Scientist: The target is a YtkA-like domain-containing protein from Rhodobacterales: MLSDGRIDVQVYATGNRDVRMDIQFMPDADAIESVDMRPDVNFAMVEMHMDGLTPPLELVEAGVWRVNLKLPMAGLWIVNVGFGEEFAEVQFDAP

The starting binder is a nanobody: QVQLVESGGGLVRPGGSLRLSCAASGSSFRRFYVGWYRQAPGKQRELVARIFPRGLTYYADSVKGRFTISRDNAKNAVYLQMNSLKPEDTAVYYCNAYLMTRDGEDYWGQGTQVTVSS

Here is the predicted structure of the unmutated complex.
């Protein structure tokens, strides 16, 4: 992974298609202004075609974001979280 | 603006192999999830295989074990290796690219014909 910063993503699928995701972006010292950048977040199903979901974002503090949503379907999902050219991708199961 | 060009289709006997290519211009494929879809005459378009930016893959049950999707970000291309082809694989194959951003962007190629016949 090439990175001018680190993206930490934790996904909690809590049942009944409910998901919480915590995002922390830790830019390199020479890019500290980017800590205020709003992430691009998109959820998609792995096993079927659908348009991706772009949930509302909650800013918790500089560089720390939270997502809460109820997914339209249970199953295998993938989420992409991007800060400019940097991105993280997490696969998860949503019961 | 992204443009997708498929190639590699053709006529092949049952049991044969083909390799489809999907080349992109106008933007890097790095953050796109890319899929191959196919549509036979009189049927709905169906998902065949997908590959995600970090390399996760998905295959429809009808092609699992016979088809392999791969990506080459340096060449800005995605490939579908199709082995052990059957007449039922005959279709127009389309490349689809979806950009995983806030606004989401969905692009389709023109299609390439694959015909599997004796």
């Amino acid at each position: 992974m090439l990175s001018d910063g680190r993206i930490d993503v934790q996904v909690y699928a809590t049942g009944n298609r409910d998901v919480r995701m915590d995002i922390q972006f830790m830019p390199d010292a020479d890019a500290i202004e980017s800590v205020d950048m709003r992430p691009d977040v998109n959820f998609a199903m792995v096993e079927m075609h659908m348009d991706g979901l772009t949930p509302p974002l909650e800013l918790v503090e500089a560089g720390v974001w939270r997502v809460n949503l109820k997914l339209p379907m249970a199953g295998l999902w993938i989420v992409n979280v991007g800060f400019g050219e940097e991105f993280a991708e997490v696969q998860f199961d949503a019961p | 603006q992204v443009q997708l060009v498929e190639s590699g289709g053709g006529l092949v006997r049952p049991g044969g192999s083909l390799r489809l290519s999907c080349a992109a211009s106008g933007s890097s494929f790095r953050r796109f999830y890319v899929g191959w879809y196919r549509q036979a005459p009189g049927k709905q378009r169906e998902l065949v295989a997908r590959i995600f930016p970090r390399g996760l893959t998905y295959y429809a049950d009808s092609v699992k074990g016979r088809f392999t999707i791969s990506r080459d970000n340096a060449k800005n291309a995605v490939y579908l290796q199709m082995n052990s082809l059957k007449p039922e694989d005959t279709a127009v194959y389309y490349c689809n690219a979806y950009l995983m951003t806030r606004d989401g962007e969905d692009y389709w190629g023109q299609g390439t014909q694959v015909t599997v016949s004796s």

Where do they meet?

Colleague: On the target's strands around Asn42, Ile78 and Phe87, and its loop from Val46 to Met50. All structures and binding effects here are computed predictions, not laboratory measurements. Numbering is sequential along each chain, with no antibody scheme, and residues are the binder's unless assigned to the target.

Scientist: Would the binder hold more firmly with arginine 30 to tyrosine, arginine 31 to tyrosine, phenylalanine 52 to alanine and aspartate 106 to leucine?

Colleague: No, less firmly, by prediction, and with no reliable pose. In the starting design, our reference, Arg31 forms a salt bridge with target Asp40, and Phe52 rests against target Val46 and Ile78. Losing that charge and hydrophobic bulk may both matter.

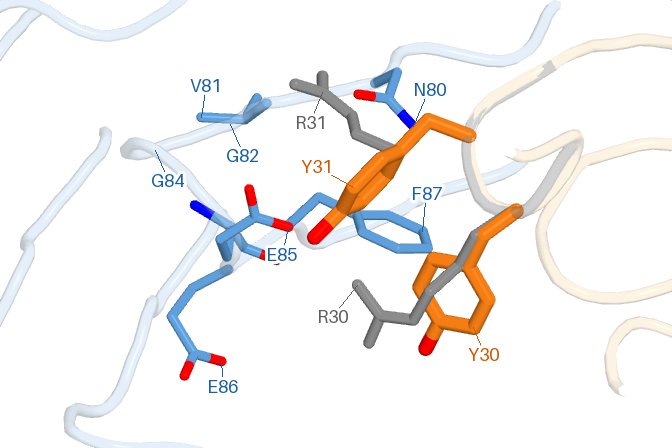
Arginines 30 and 31 to tyrosine near target Glu85 and Phe87, with old side chains gray, new ones orange and target residues blue. Here and below, any dashes link polar atoms that lie close in one sampled model; the text goes by what most predictions agree on, which may be fewer bonds.

Scientist: Should arginine 30 to lysine, tyrosine 33 to phenylalanine, proline 53 to isoleucine and arginine 54 to phenylalanine keep, gain or lose binding?

Colleague: They are expected to lose a great deal. Arg30, Pro53 and Arg54 all lie against target Phe87, so replacing them together may disrupt that cluster, though the mutant's placement is uncertain.

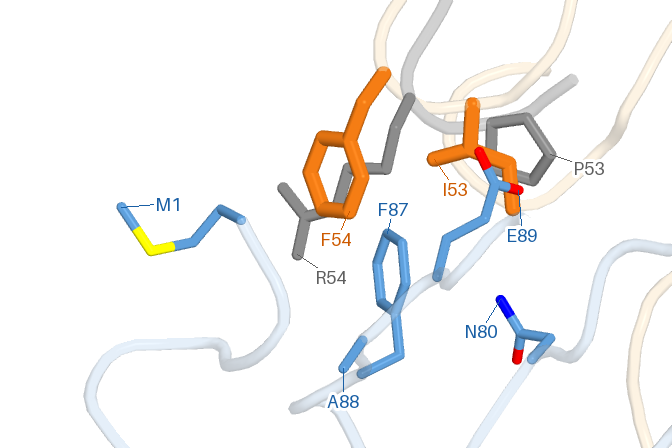
Arginine 54 to phenylalanine and proline 53 to isoleucine near target Phe87 and Glu89.

Scientist: Is arginine 30 to valine, arginine 50 to proline, arginine 54 to isoleucine and tyrosine 58 to isoleucine an improvement or a regression?

Colleague: A large predicted regression, with no dependable structure. Arg50, in the second binding loop, CDR2, hydrogen-bonds to the backbone of target Met45 and Met48. Proline cannot donate such bonds, though the other mutations may share the blame.

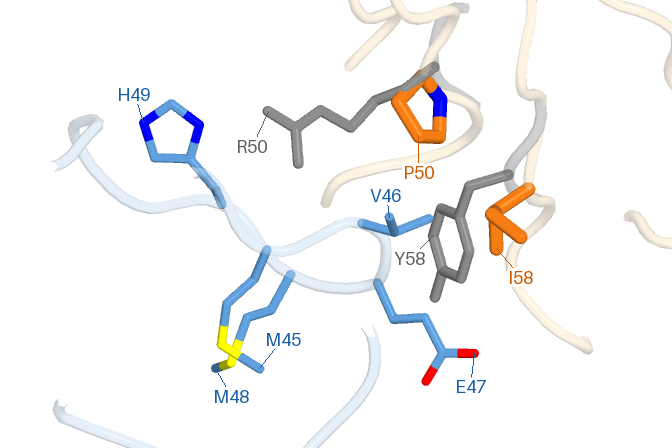
Arginine 50 to proline and tyrosine 58 to isoleucine near target Met45, Glu47 and Met48.

Scientist: Do arginine 31 to asparagine, phenylalanine 52 to tryptophan and aspartate 106 to leucine improve the fit?

Colleague: No, predicted binding worsens sharply. Asparagine cannot keep the salt bridge to target Asp40, and tryptophan may crowd target Val46 and Ile78. Without a trustworthy pose, that remains inference.

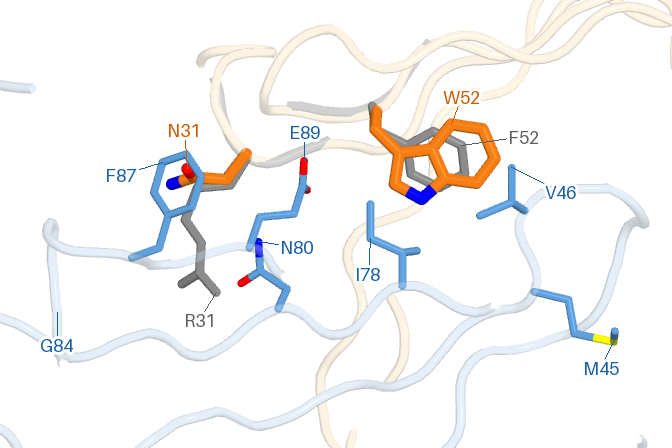
Phenylalanine 52 to tryptophan and arginine 31 to asparagine near target Val46, Ile78 and Phe87.

Scientist: Would arginine 50 to leucine, phenylalanine 52 to tyrosine and proline 53 to aspartate strengthen or weaken the binder's hold?

Colleague: Weaken it greatly, as modelled. The new contacts are unclear, but leucine lacks Arg50's hydrogen-bonding group, and aspartate could bring an unwelcome negative charge near target Glu89.

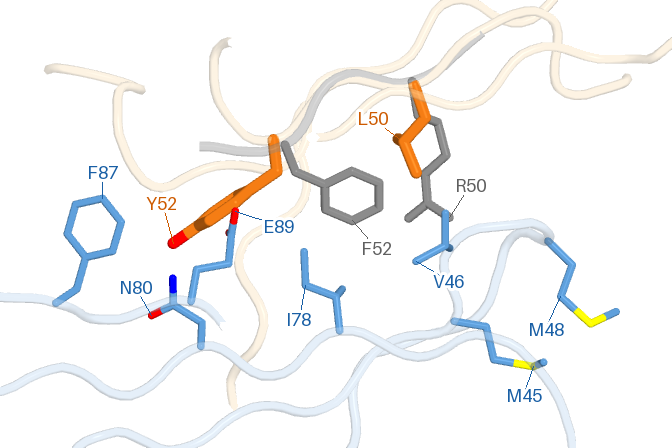
Arginine 50 to leucine and phenylalanine 52 to tyrosine near target Met45, Val46 and Met48.

Scientist: With proline 53 to serine, leucine 56 to valine and aspartate 106 to glutamate, would it hold more firmly?

Colleague: Yes, more firmly by prediction, and this becomes the reference. Ser53 still touches target Phe87 and adds hydrogen bonds to target Glu89 through its backbone and hydroxyl, donors that proline lacks. Position 56 shifts from target Gln91 to the hydrophobic target Ile78. The longer Glu106 bonds to target His49, though it remains near target Asp51, a like charge. Arg102 also gains a salt bridge to target Asp40. No single mutation can take the credit.

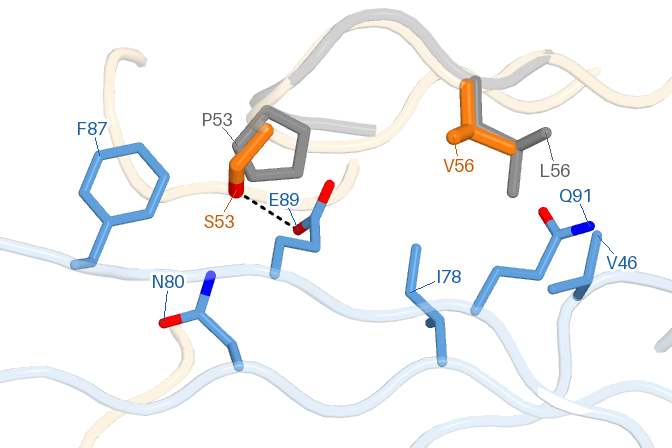
Proline 53 to serine and leucine 56 to valine near target Ile78, Phe87 and Glu89.

Scientist: Is binding kept, gained or lost with phenylalanine 52 to leucine, tyrosine 58 to asparagine and tyrosine 98 to methionine?

Colleague: A heavy loss is predicted, with no settled pose. The old rings lie against target Val46 and Ile78, target Glu47 and target Gly52, respectively. Their replacements may cover those surfaces poorly.

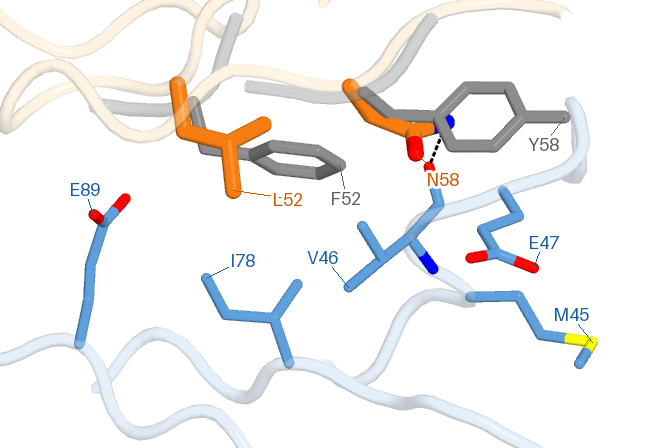
Phenylalanine 52 to leucine and tyrosine 58 to asparagine near target Val46, Glu47 and Ile78.

Scientist: Are tyrosine 33 to phenylalanine, arginine 50 to histidine and threonine 101 to serine a step forward or back?

Colleague: A long step back, by prediction. Tyr33, which touches target Ala44 and Ile78, loses only its hydroxyl, while histidine is probably too short for Arg50's bonds. The geometry is too uncertain to confirm this.

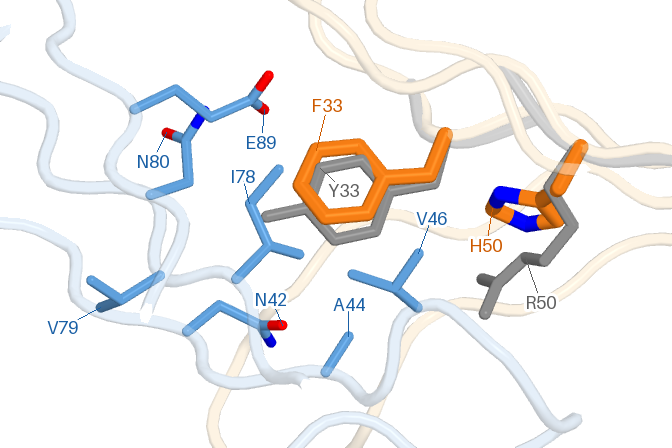
Tyrosine 33 to phenylalanine and arginine 50 to histidine near target Ala44, Val46 and Ile78.

Scientist: Does complementarity improve with phenylalanine 52 to tryptophan, serine 53 to threonine and asparagine 96 to glutamate?

Colleague: No, computed binding falls steeply, and no clear arrangement emerges. Extra bulk at 52 and 53 may fit badly against the target's strands, and Glu96 adds charge where asparagine only grazes target His49.

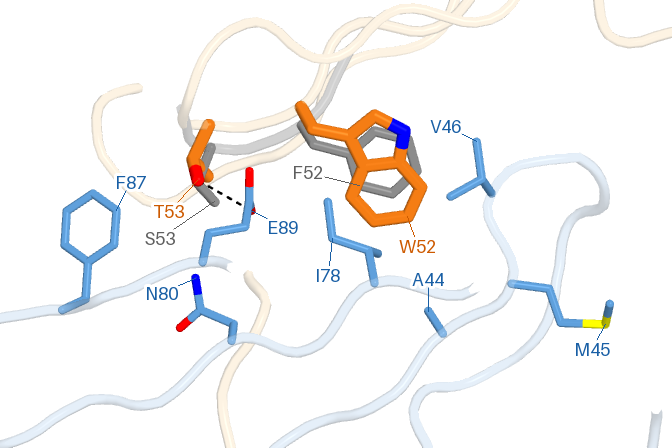
Phenylalanine 52 to tryptophan and serine 53 to threonine near target Val46, Ile78 and Glu89.

Scientist: Better or worse with tyrosine 33 to methionine, arginine 50 to valine and tyrosine 98 to phenylalanine?

Colleague: Much worse, as predicted. Valine cannot make Arg50's bonds, and phenylalanine lacks the hydroxyl that Tyr98 offers the backbone of target Gly52. Either could contribute, but the mutant cannot be reliably placed.

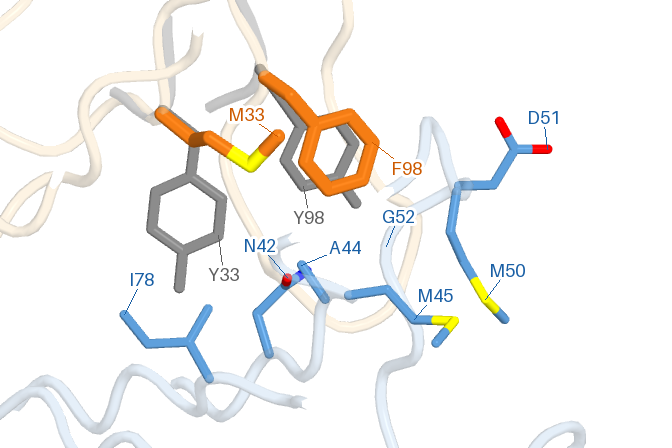
Tyrosine 98 to phenylalanine and tyrosine 33 to methionine near target Ala44 and Gly52.

Scientist: Would the grip tighten with arginine 31 to alanine, phenylalanine 52 to serine, tyrosine 98 to lysine and arginine 102 to tyrosine?

Colleague: No, it is expected to loosen greatly, leaving the pose in doubt. The small side chains probably give up contact with target Phe87, Val46 and Ile78, and tyrosine cannot keep Arg102's salt bridge.

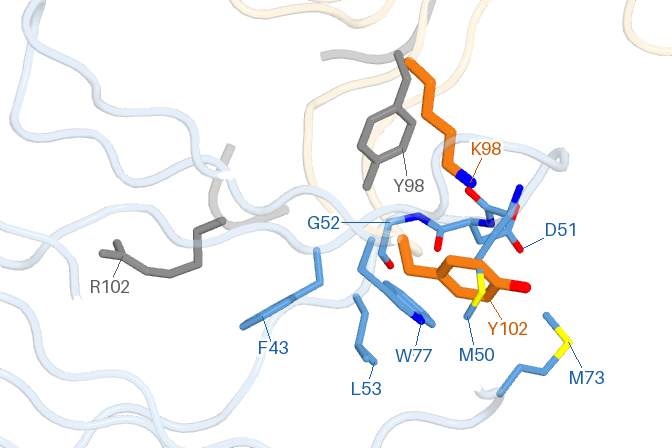
Arginine 102 to tyrosine and tyrosine 98 to lysine near target Phe43, Asp51 and Gly52.

Scientist: Should arginine 50 to lysine, phenylalanine 52 to tyrosine and tyrosine 98 to arginine keep, gain or lose binding?

Colleague: A large loss is predicted, without a credible pose. Lysine keeps the charge but lacks arginine's branched spread of donors, so charge alone may not satisfy the target's backbone. The accompanying mutations prevent a firm conclusion.

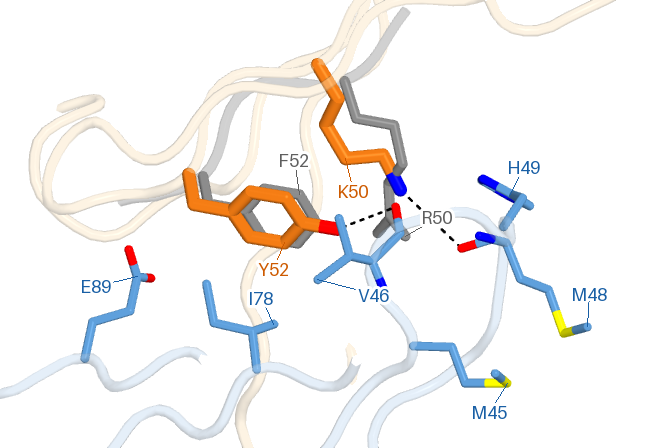
Phenylalanine 52 to tyrosine and arginine 50 to lysine near target Met45, Val46 and Met48.

Scientist: Is phenylalanine 52 to tyrosine, tyrosine 98 to phenylalanine and glutamate 106 to aspartate an improvement or a regression?

Colleague: A predicted regression. Tyr52 adds hydrogen bonds to the backbone of target Met45 and Val46, and Asp106 still bonds to target His49. But Phe98 loses the bond to target Gly52, and Arg102 loses its links to target Pro39 and Asp40. New hydrogen bonds need not bring a net gain.

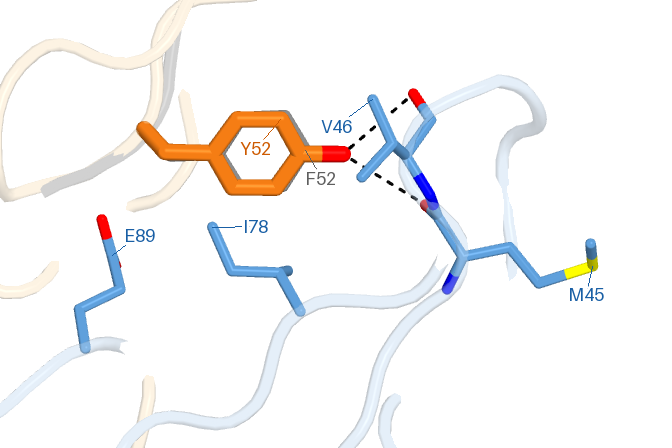
Phenylalanine 52 to tyrosine near target Met45, Val46 and Ile78.

Scientist: Do arginine 54 to tyrosine, tyrosine 58 to phenylalanine and tyrosine 98 to aspartate improve the fit?

Colleague: No, modelled binding is far worse, and the contacts are unresolved. Removing a positive charge beside target Glu89 while adding a negative one near target Asp51 may suit this acidic surface poorly.

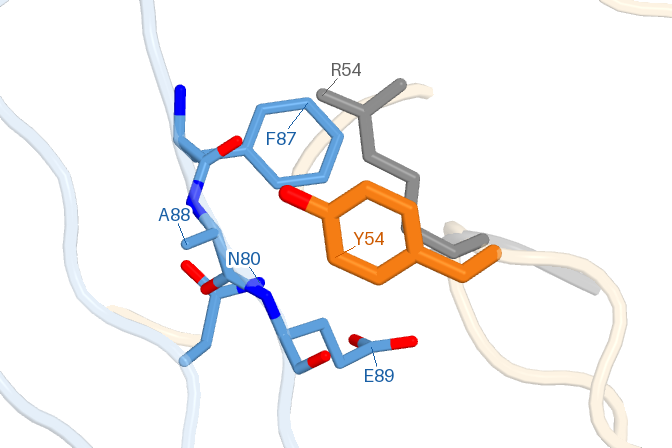
Arginine 54 to tyrosine near target Phe87 and Glu89.

Scientist: Would serine 53 to arginine, arginine 54 to histidine and glycine 55 to valine help or hurt?

Colleague: They are predicted to hurt badly. This turn hydrogen-bonds to target Glu89 and Phe87. Enlarging Ser53 and removing the flexible glycine could distort it, although no convincing pose shows how.

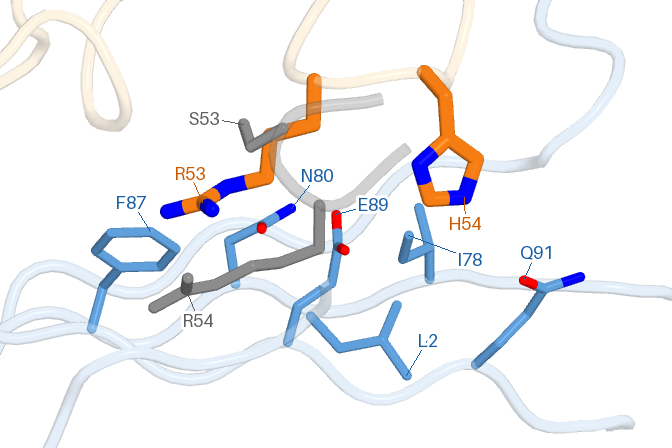
Serine 53 to arginine and arginine 54 to histidine near target Phe87 and Glu89.

Scientist: Would it hold more firmly with arginine 31 to lysine, serine 53 to lysine and arginine 54 to tryptophan?

Colleague: No, far less firmly by prediction, with uncertain placement. All three positions border target Phe87, and there may be too little room for a long side chain at 53 beside tryptophan.

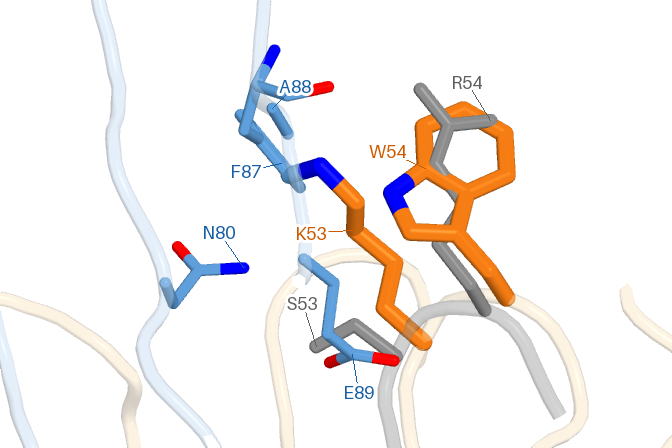
Serine 53 to lysine and arginine 54 to tryptophan near target Phe87 and Glu89.

Scientist: Is binding kept, gained or lost with arginine 54 to serine, tyrosine 98 to asparagine and leucine 99 to alanine?

Colleague: A gain is predicted, making this the reference. Ser54 gives up target Phe87 but adds a side-chain bond to target Glu89. Asn98 makes no lasting contact, and Ala99 just brushes target Asn42. Arg31 gains a bond to the backbone of target Asp40 and Val56 reaches target Gln91, while Arg30 loses a salt bridge to target Glu85, Tyr33 leaves target Ile78 and Ser53 loses its hydroxyl bond. These trades don't clearly explain the gain, but neither Arg54 nor Tyr98 appears indispensable.

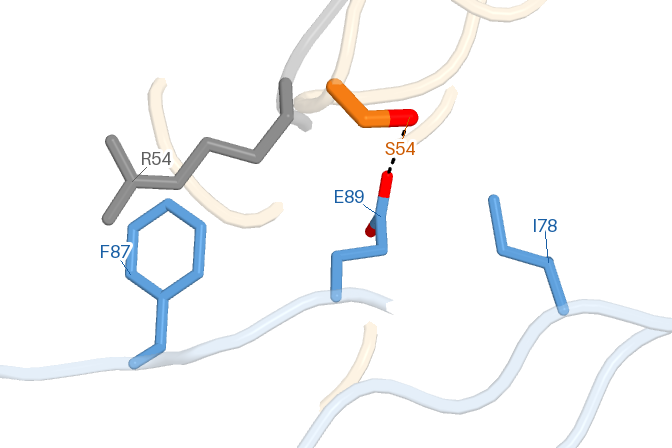
Arginine 54 to serine near target Phe87 and Glu89.

Scientist: Are serine 28 to glycine, valine 34 to isoleucine and aspartate 103 to glutamate an advance or a setback?

Colleague: A predicted setback. None steadily touches the target, so the effect is presumably indirect. Leu47 gains contact with target Met48, but the new Arg31 and Val56 contacts disappear, and Met100 leaves target Ala44.

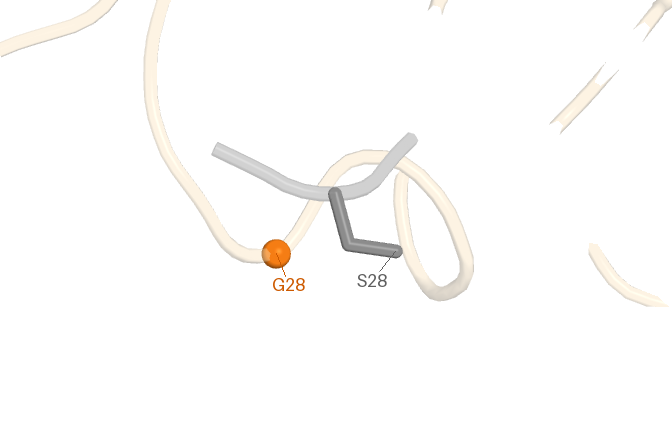
Serine 28 to glycine, with no target residue close enough to draw.

Scientist: Does complementarity improve with phenylalanine 32 to serine, valine 34 to isoleucine, serine 54 to arginine and glutamate 105 to alanine?

Colleague: Yes, predicted binding improves, and these mutations are kept. Arg54 again lies against target Phe87 and bonds to its backbone, while Met100 gains contact with target Phe43. The other three positions make no steady contact, though removing Glu105's charge might help near an acidic target. Their contributions cannot be separated.

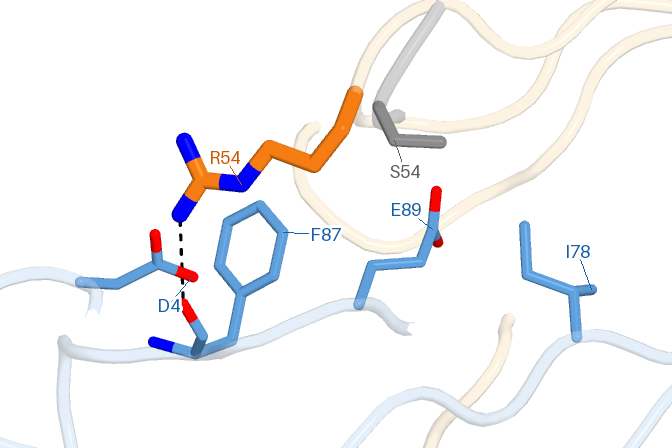
Serine 54 to arginine near target Phe87 and Glu89.

Scientist: Which design is best overall?

Colleague: That last mutant: QVQLVESGGGLVRPGGSLRLSCAASGSSFRRSYIGWYRQAPGKQRELVARIFSRGVTYYADSVKGRFTISRDNAKNAVYLQMNSLKPEDTAVYYCNANAMTRDGAEYWGQGTQVTVSS

It carries Ser32, Ile34, Ser53, Val56, Asn98, Ala99, Ala105 and Glu106. It is predicted to bind far better than the start, with moderate confidence in the interface.

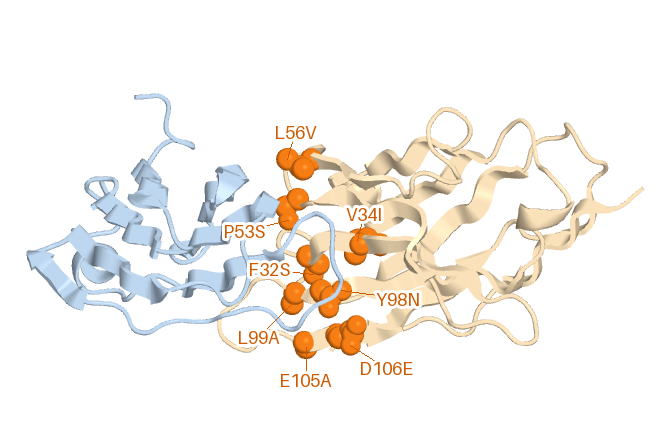
The final complex, target pale blue and binder pale orange, with side chains that differ from the start as orange spheres.

Scientist: What does this target want from a binder?

Colleague: The predictions favor a hydrophobic centre, with Phe52, Val56 and Met100 around target Ile78, surrounded by hydrogen bonds. Arg50 engages the target's backbone at Met45, Val46 and Met48. Arg30, Arg31, Arg54 and a small Ser53 enclose target Phe87, with the backbone at 53 and 54 bonding to target Glu89. Arg31 also pairs with target Asp40, while Tyr37 and Glu106 bond to target His49.

They disfavor replacing Arg50 or Phe52, or putting bulk at 53 or aromatic rings at 54. Every such mutant fares worse, though always alongside other mutations, so these remain inferences.